Engineer: The target is dihydrofolate reductase from Sutterella.

Target sequence: MLQLIVARARNGVIGGENRMLWHVPEDFRFFKSTTMGSPVVMGRKTRESIGRALPGRRNIAVSRRADWHPDGTEVFPTLAAALAAASDGAENVFVIGGGEIYRQSLPQVERAYVTVIDEDFEGDTVFPDLPEAEWTMTVLDRLEPTETRPFAVEFRRYDRR

Starting minibinder: MDFSKFGFTKEEKEELEKIYEKIKNDKATDEELQKAFKLIFKKVKEFTGKRKDADRAQLEVFL

All structures and binding changes here are computed, not measured.

In the first round, is the binder's K38G/R56F variant predicted to be a poorer binder than the starting design?

Analyst: Yes, far poorer, so the start remains the working design. Binder Arg56 hydrogen-bonds to the backbone of target Glu48 and rests against Gly51, while binder Lys38 only grazes the target. The variant cannot be placed reliably. Phenylalanine cannot form that bond, and glycine may loosen the binder's second helix, so either could be responsible.

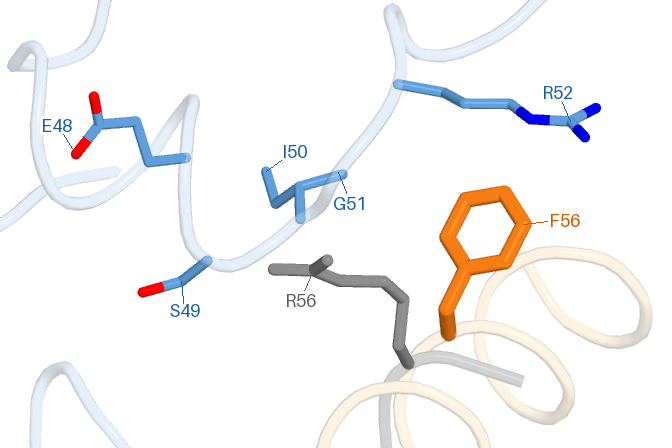
R56F beside target Glu48 and Gly51, with the old side chain gray, the new one orange and target residues blue. Each close-up shows one of several predicted models, with close polar atoms joined by dashes; the text goes by what most predictions agree on, which may be fewer bonds.

Engineer: True or false: I23E/D30Y/F62Y and the working design are predicted to bind about equally.

Analyst: False; the variant is predicted to bind worse. Binder Glu23 gains salt bridges to target Arg29 and Lys32, and binder Tyr62 still meets target Phe28. However, D30Y trades a salt bridge to target Arg29 for packing, and binder Leu33 loses that arginine too. Those losses may outweigh the gains.

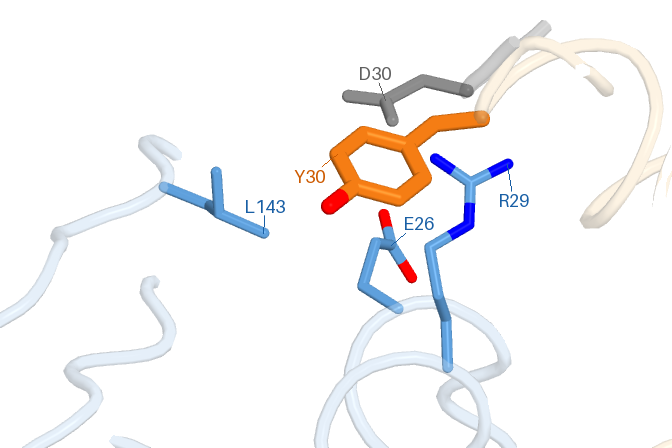
D30Y with target Glu26, Arg29 and Leu143.

Engineer: Is L33V/L59E expected to bind the target worse?

Analyst: Yes, far worse, with no dependable pose. In the working design, Leu33 leans on target Arg29, and Leu59 on target Phe28 and Ile50. Burying a charge against those two hydrophobic residues is probably costly, though the shorter valine may contribute.

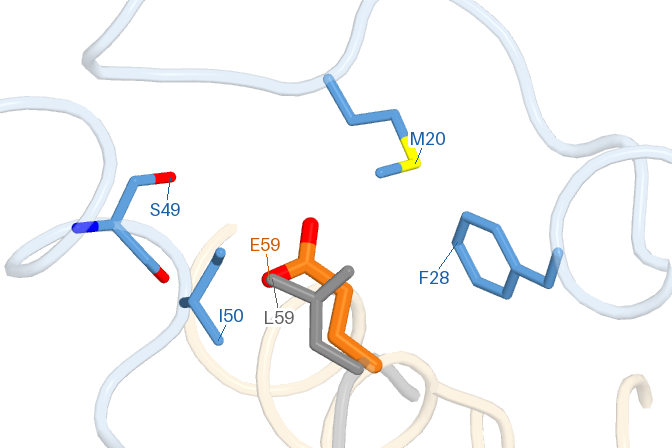
L59E among target Met20, Phe28, Ser49 and Ile50.

Engineer: Does D26V/F41M/Q58K weaken or strengthen the modelled association?

Analyst: It weakens it greatly. Of the three original binder residues, only Phe41 makes a substantial contact, with target His23. The variant's placement is uncertain, and the contacts don't explain so large a drop.

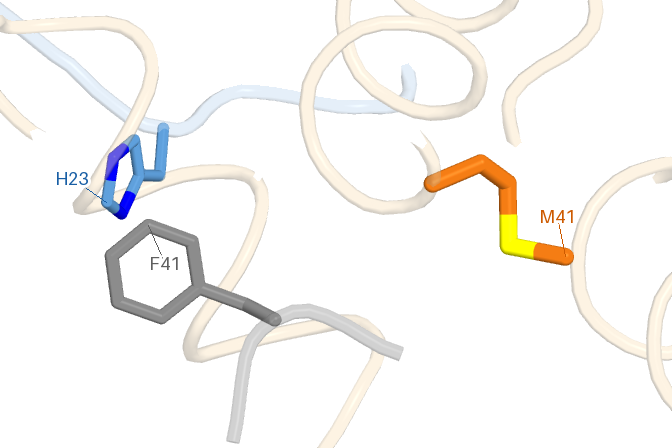
F41M near target His23, with the variant laid onto the earlier design's pose.

Engineer: Does D30S/Q34N/L59F lose predicted affinity?

Analyst: No, it gains a great deal and becomes the working design. Binder Phe59 keeps leucine's contacts with target Phe28 and Ile50 and also reaches Met20 and Ser49. Binder Ser30 gives up a salt bridge to target Arg29, but hydrogen-bonds to target Glu26, where aspartate brings like charges together. Binder Asn34 preserves glutamine's contacts. Fuller packing and less repulsion plausibly both help.

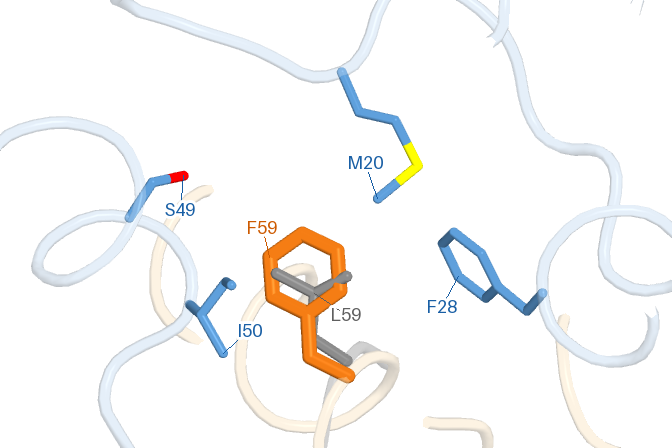
L59F among target Met20, Phe28, Ser49 and Ile50.

Engineer: Is S30D/K38D a poorer binder than this working design in the predictions?

Analyst: Yes, a poorer one. Binder Asp30 recovers the salt bridge to target Arg29, but again puts negative charge beside Glu26. K38D removes a hydrogen bond to target Thr148, and binder Arg51 loses its bond to target His23. This fits the repulsion idea without isolating it.

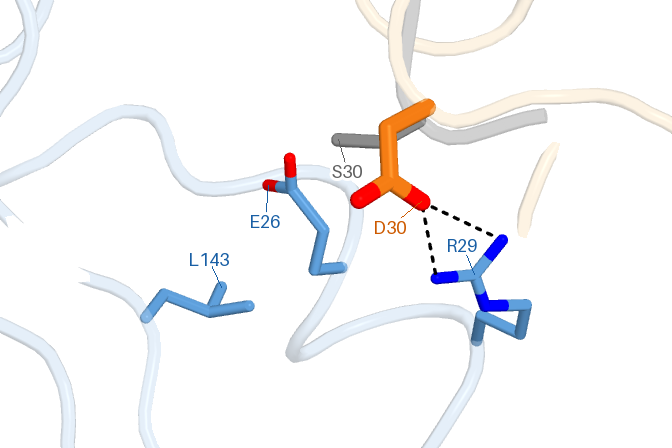
S30D with target Glu26, Arg29 and Leu143.

Engineer: Claim: R56N/E60Q leaves computed binding about the same. True or false?

Analyst: False; computed binding is far worse. Binder Asn56 only skims the target, losing arginine's bond to the target's Glu48 backbone. Binder Gln60 stays against target Arg52 and adds a backbone hydrogen bond, so the loss of arginine's reach is the likelier cause.

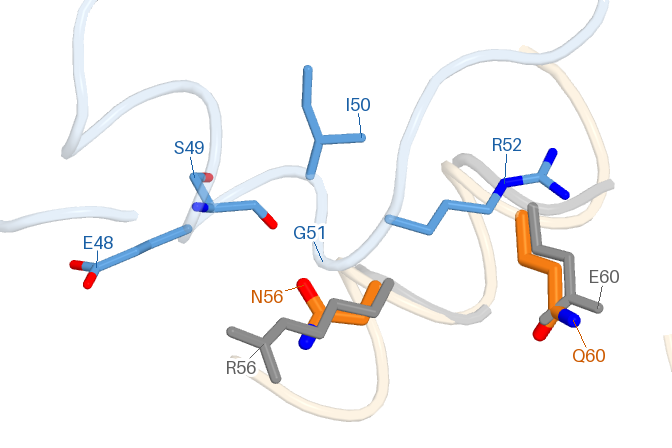
R56N/E60Q along the target stretch from Glu48 to Arg52.

Engineer: Is D26N/N34I/F37H going to bind worse, according to the model?

Analyst: Yes, worse. Binder Ile34 cannot keep asparagine's hydrogen bond to target Glu26, and binder Ser30 switches its bond from that glutamate to target Arg29. Binder His37 bonds to target His23 but gives up phenylalanine's contacts with Met20 and Phe28. Either set of losses could matter, while binder position 26 stays peripheral.

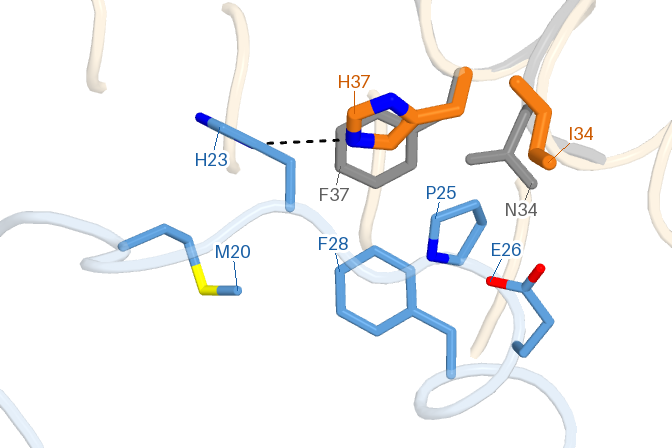
N34I/F37H with target Met20, His23, Pro25, Glu26 and Phe28.

Engineer: Does R51K/F62E weaken or strengthen the predicted association?

Analyst: It weakens it sharply, leaving no trustworthy pose. Binder Phe62 lies against target Pro25 and Phe28, a nonpolar surface that probably suits glutamate badly. Binder Arg51's hydrogen bonds to target His23 and the Met20 backbone are also at stake.

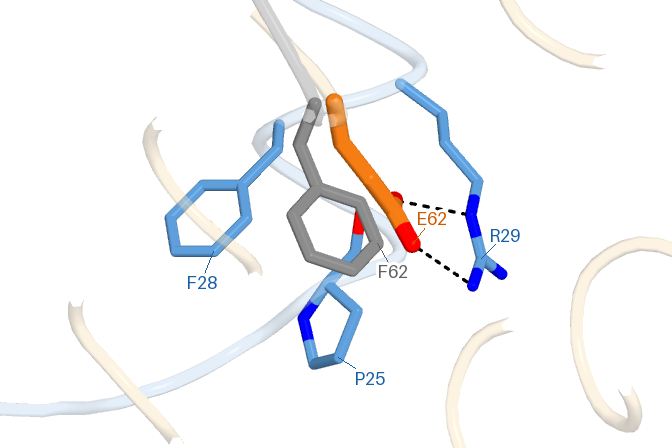
F62E beside target Pro25, Phe28 and Arg29.

Engineer: Does K38F/F41M lose affinity in the model?

Analyst: No, predicted affinity is about preserved, and the working design stays. K38F exchanges a hydrogen bond to target Thr148 for contact with His23, and binder Met41 meets that histidine as phenylalanine does. Methionine is tolerated here, so F41M may not be behind the earlier drop.

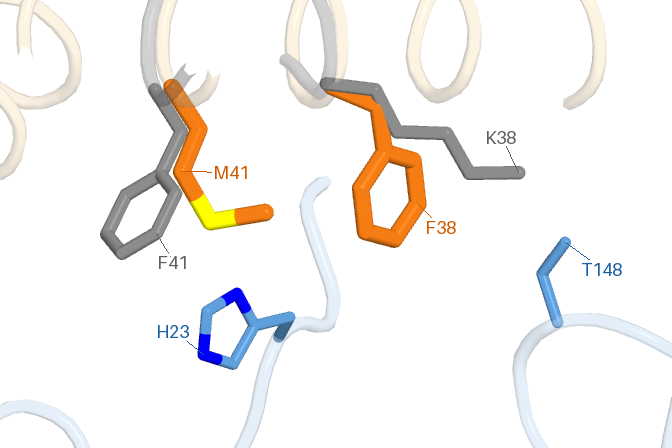
K38F/F41M with target His23 and Thr148.

Engineer: Is S30H/K38H/R51Y predicted to be a poorer binder?

Analyst: Yes, much poorer. The binder loses hydrogen bonds at all three positions: Ser30's to target Glu26, Lys38's to target Thr148, and Arg51's to target Met20 and His23. Its new Tyr51 settles against target Arg19, but the whole pose shifts, making blame hard to assign.

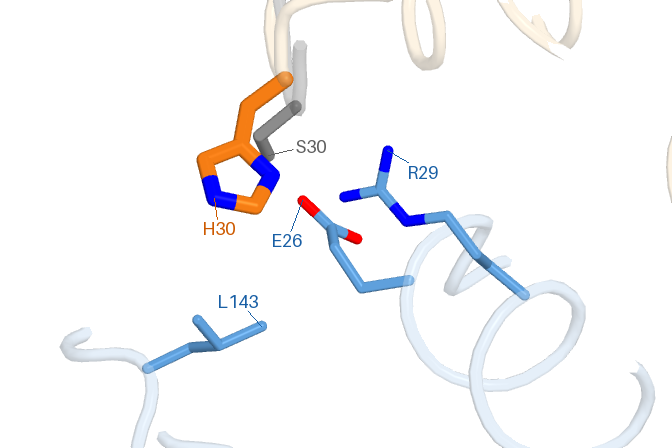
S30H near target Glu26, Arg29 and Leu143.

Engineer: True or false: R51E/Q58L and the working design are expected to bind about equally.

Analyst: False; the variant is expected to bind better, and both mutations are carried forward. Binder Glu51 forfeits arginine's hydrogen bonds, but no longer holds a positive charge near target Arg19. Binder Leu58 only brushes target Met20 and Phe28. Relief of repulsion may help, though such faint contacts leave the reason open.

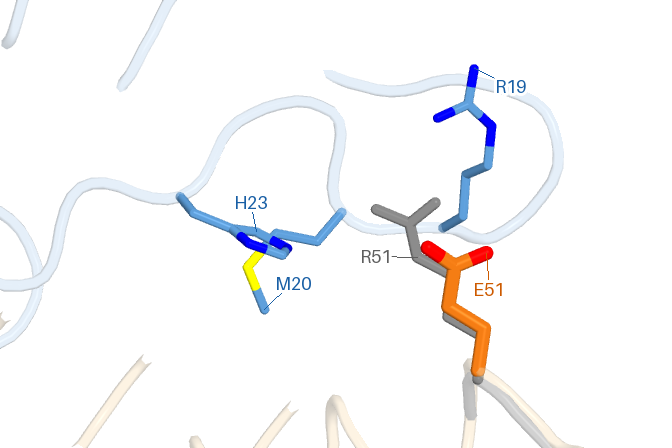
R51E with target Arg19, Met20 and His23.

Engineer: Is K24M/F62Y going to show worse predicted binding?

Analyst: No, about equal, so neither mutation is kept. Binder Tyr62 retains the contact with target Phe28 and adds Pro25, suggesting that either aromatic ring serves. Binder Met24 just reaches target Lys32, where the original lysine has no steady partner.

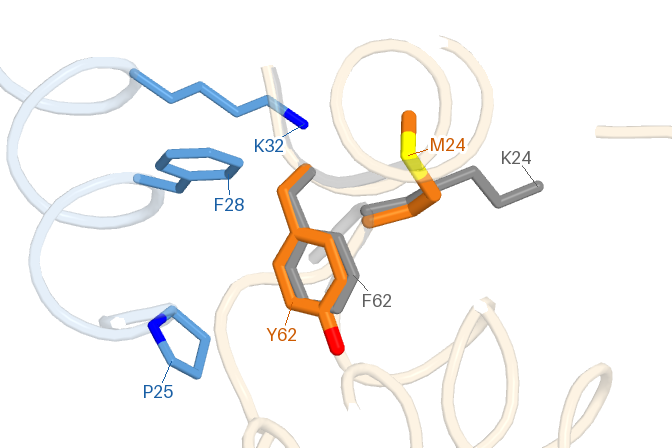
K24M/F62Y with target Pro25, Phe28 and Lys32.

Engineer: Does F37N/D55W weaken or strengthen the computed association?

Analyst: It strengthens it, giving a new working design. Binder Trp55 replaces aspartate's bond to the target's Met20 backbone with a broad ring against Met20, His23 and Phe28. Binder Asn37 lets go of target Met20 and Phe28, keeps Pro25 and hydrogen-bonds to His23. Tryptophan seems to take over the surface that phenylalanine vacates, so the mutations may work together.

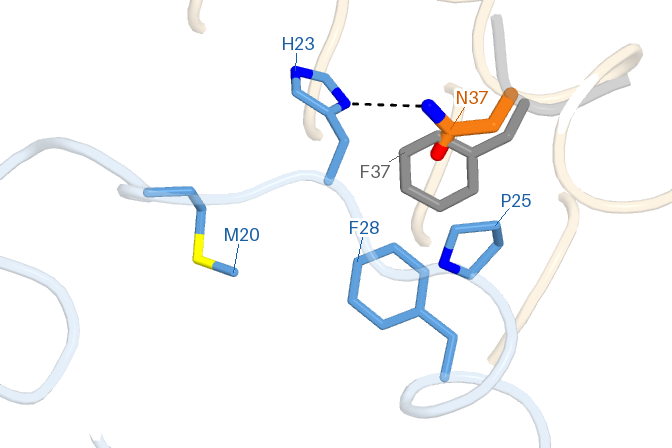
F37N with target Met20, His23, Pro25 and Phe28.

Engineer: Does L33E/W55L/F62M lose modelled affinity?

Analyst: Yes, a great deal, and no convincing pose emerges. Binder Leu33 sits against target Pro25, Glu26 and Arg29, where glutamate could be repelled by Glu26. The other mutations remove aromatic rings from target Phe28, which probably compounds the loss.

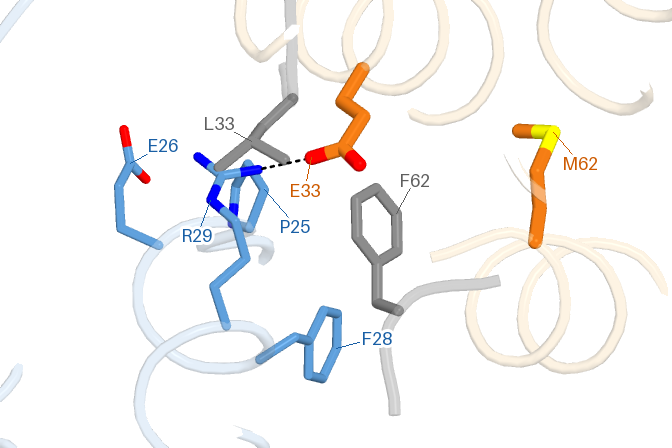
L33E/F62M beside target Pro25, Glu26, Phe28 and Arg29.

Engineer: Is A28F/W55V/L63F expected to be a poorer binder?

Analyst: Yes, far poorer. Binder Val55 meets target Arg19 and Met20 but misses His23 and Phe28. Binder Phe63 loses leucine's contact with target Leu54, and A28F replaces a backbone hydrogen bond to target Arg29 with packing. New contacts elsewhere apparently cannot compensate.

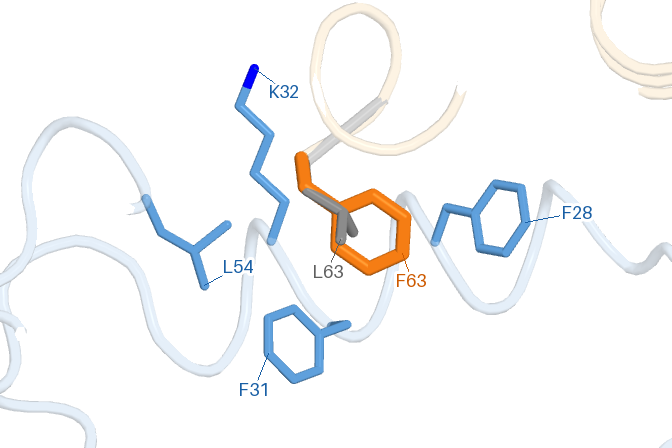
L63F among target Phe28, Phe31, Lys32 and Leu54.

Engineer: Claim: D26E/F62N/L63M matches the working design in predicted binding. True or false?

Analyst: False; predicted binding is much worse. Binder Asn62 keeps target Phe28 but loses Pro25, and binder Met63 keeps target Phe28 and Phe31 but loses Leu54. Binder Glu26 hardly engages. A poorer hydrophobic fit at the binder's tail is a likely cause, despite a new salt bridge from its Glu60 to target Arg52.

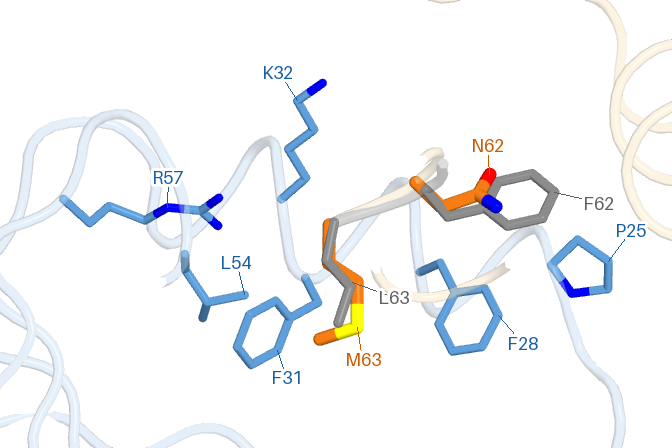
F62N/L63M with target Pro25, Phe28, Phe31 and Leu54.

Engineer: Is N37M/F59E going to bind worse in the model?

Analyst: Yes, far worse. Binder Glu59 retains only target Ile50, abandoning Met20, Phe28 and Ser49, while binder Met37 touches target His23 without asparagine's hydrogen bond. Both variants with glutamate at binder position 59 fare badly, suggesting that this patch disfavors the charge, although neither tests it alone.

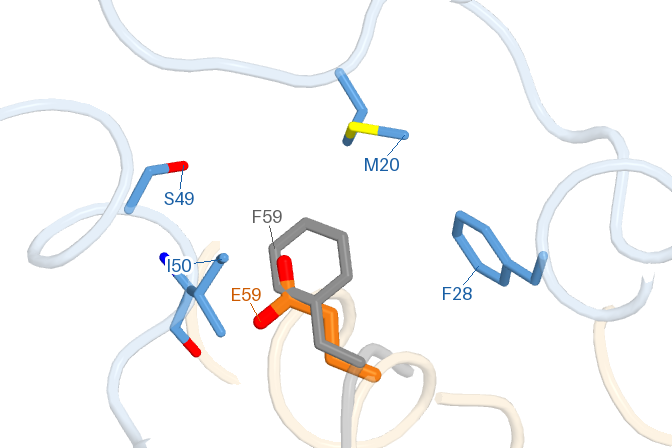
F59E among target Met20, Phe28, Ser49 and Ile50.

Engineer: Does N34H/L58Q weaken or strengthen the predicted association?

Analyst: It weakens it. Binder His34 keeps asparagine's contacts and adds target Arg149. Binder Gln58 hydrogen-bonds to target His23, which leucine only grazes, but binder Asn37 loses its own bond there, and binder Trp55 comes off target Phe28. The new contacts may displace more useful ones.

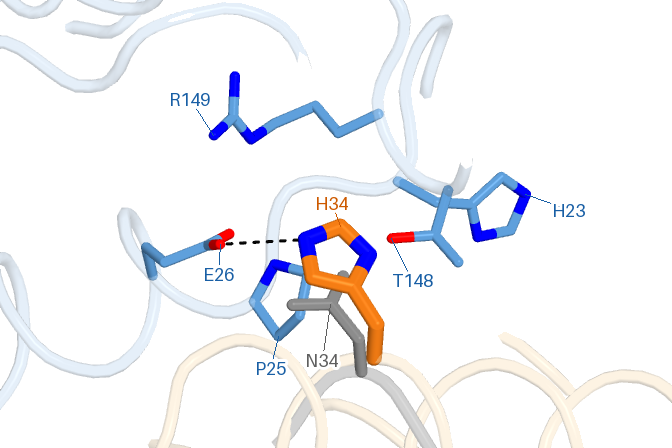
N34H with target Pro25, Glu26 and Arg149.

Engineer: Which design comes out best overall?

Analyst: The one carrying D30S/Q34N/F37N/R51E/D55W/Q58L/L59F. It is predicted to bind far better than the start, with a confidently modelled interface.

Final sequence: MDFSKFGFTKEEKEELEKIYEKIKNDKATSEELNKANKLIFKKVKEFTGKEKDAWRALFEVFL

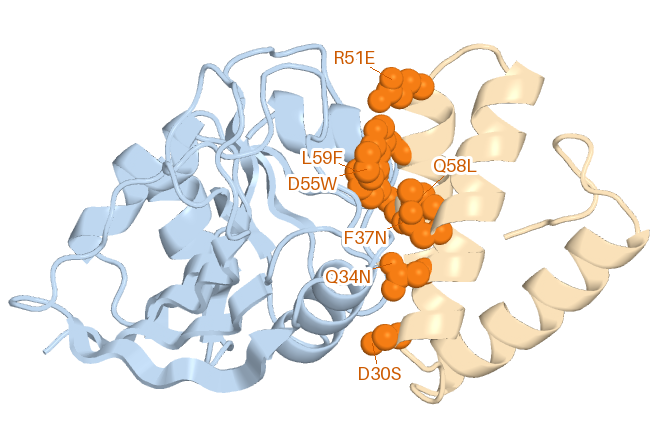
The final complex, with the target pale blue, the binder pale orange and side chains that differ from the start as orange spheres.

Engineer: What does this target want from a binder?

Analyst: Every round combines mutations, so individual preferences are inferences. The predictions favor broad hydrophobic cover around target Phe28, reaching Met20, Pro25, Phe31, Ile50 and Leu54. The binder supplies it with Trp55, Phe59, phenylalanine or tyrosine at 62, and Leu63.

Around that core, they favor small polar side chains: binder Ser30 and Asn34 bonding to target Glu26, and binder Asn37, when paired with Trp55, bonding to target His23. They also favor keeping binder Leu33 against target Pro25 and Arg29, and the long binder Arg56 reaching the target's Glu48 backbone.

The predictions argue against acidic residues at binder positions 30, 33, 59 and 62, against shortening Arg56, and against swapping the rings at 55 and 62 for smaller side chains. Phenylalanine and methionine at binder position 63 both miss target Leu54, and positive charge beside target Arg19 may also be best avoided.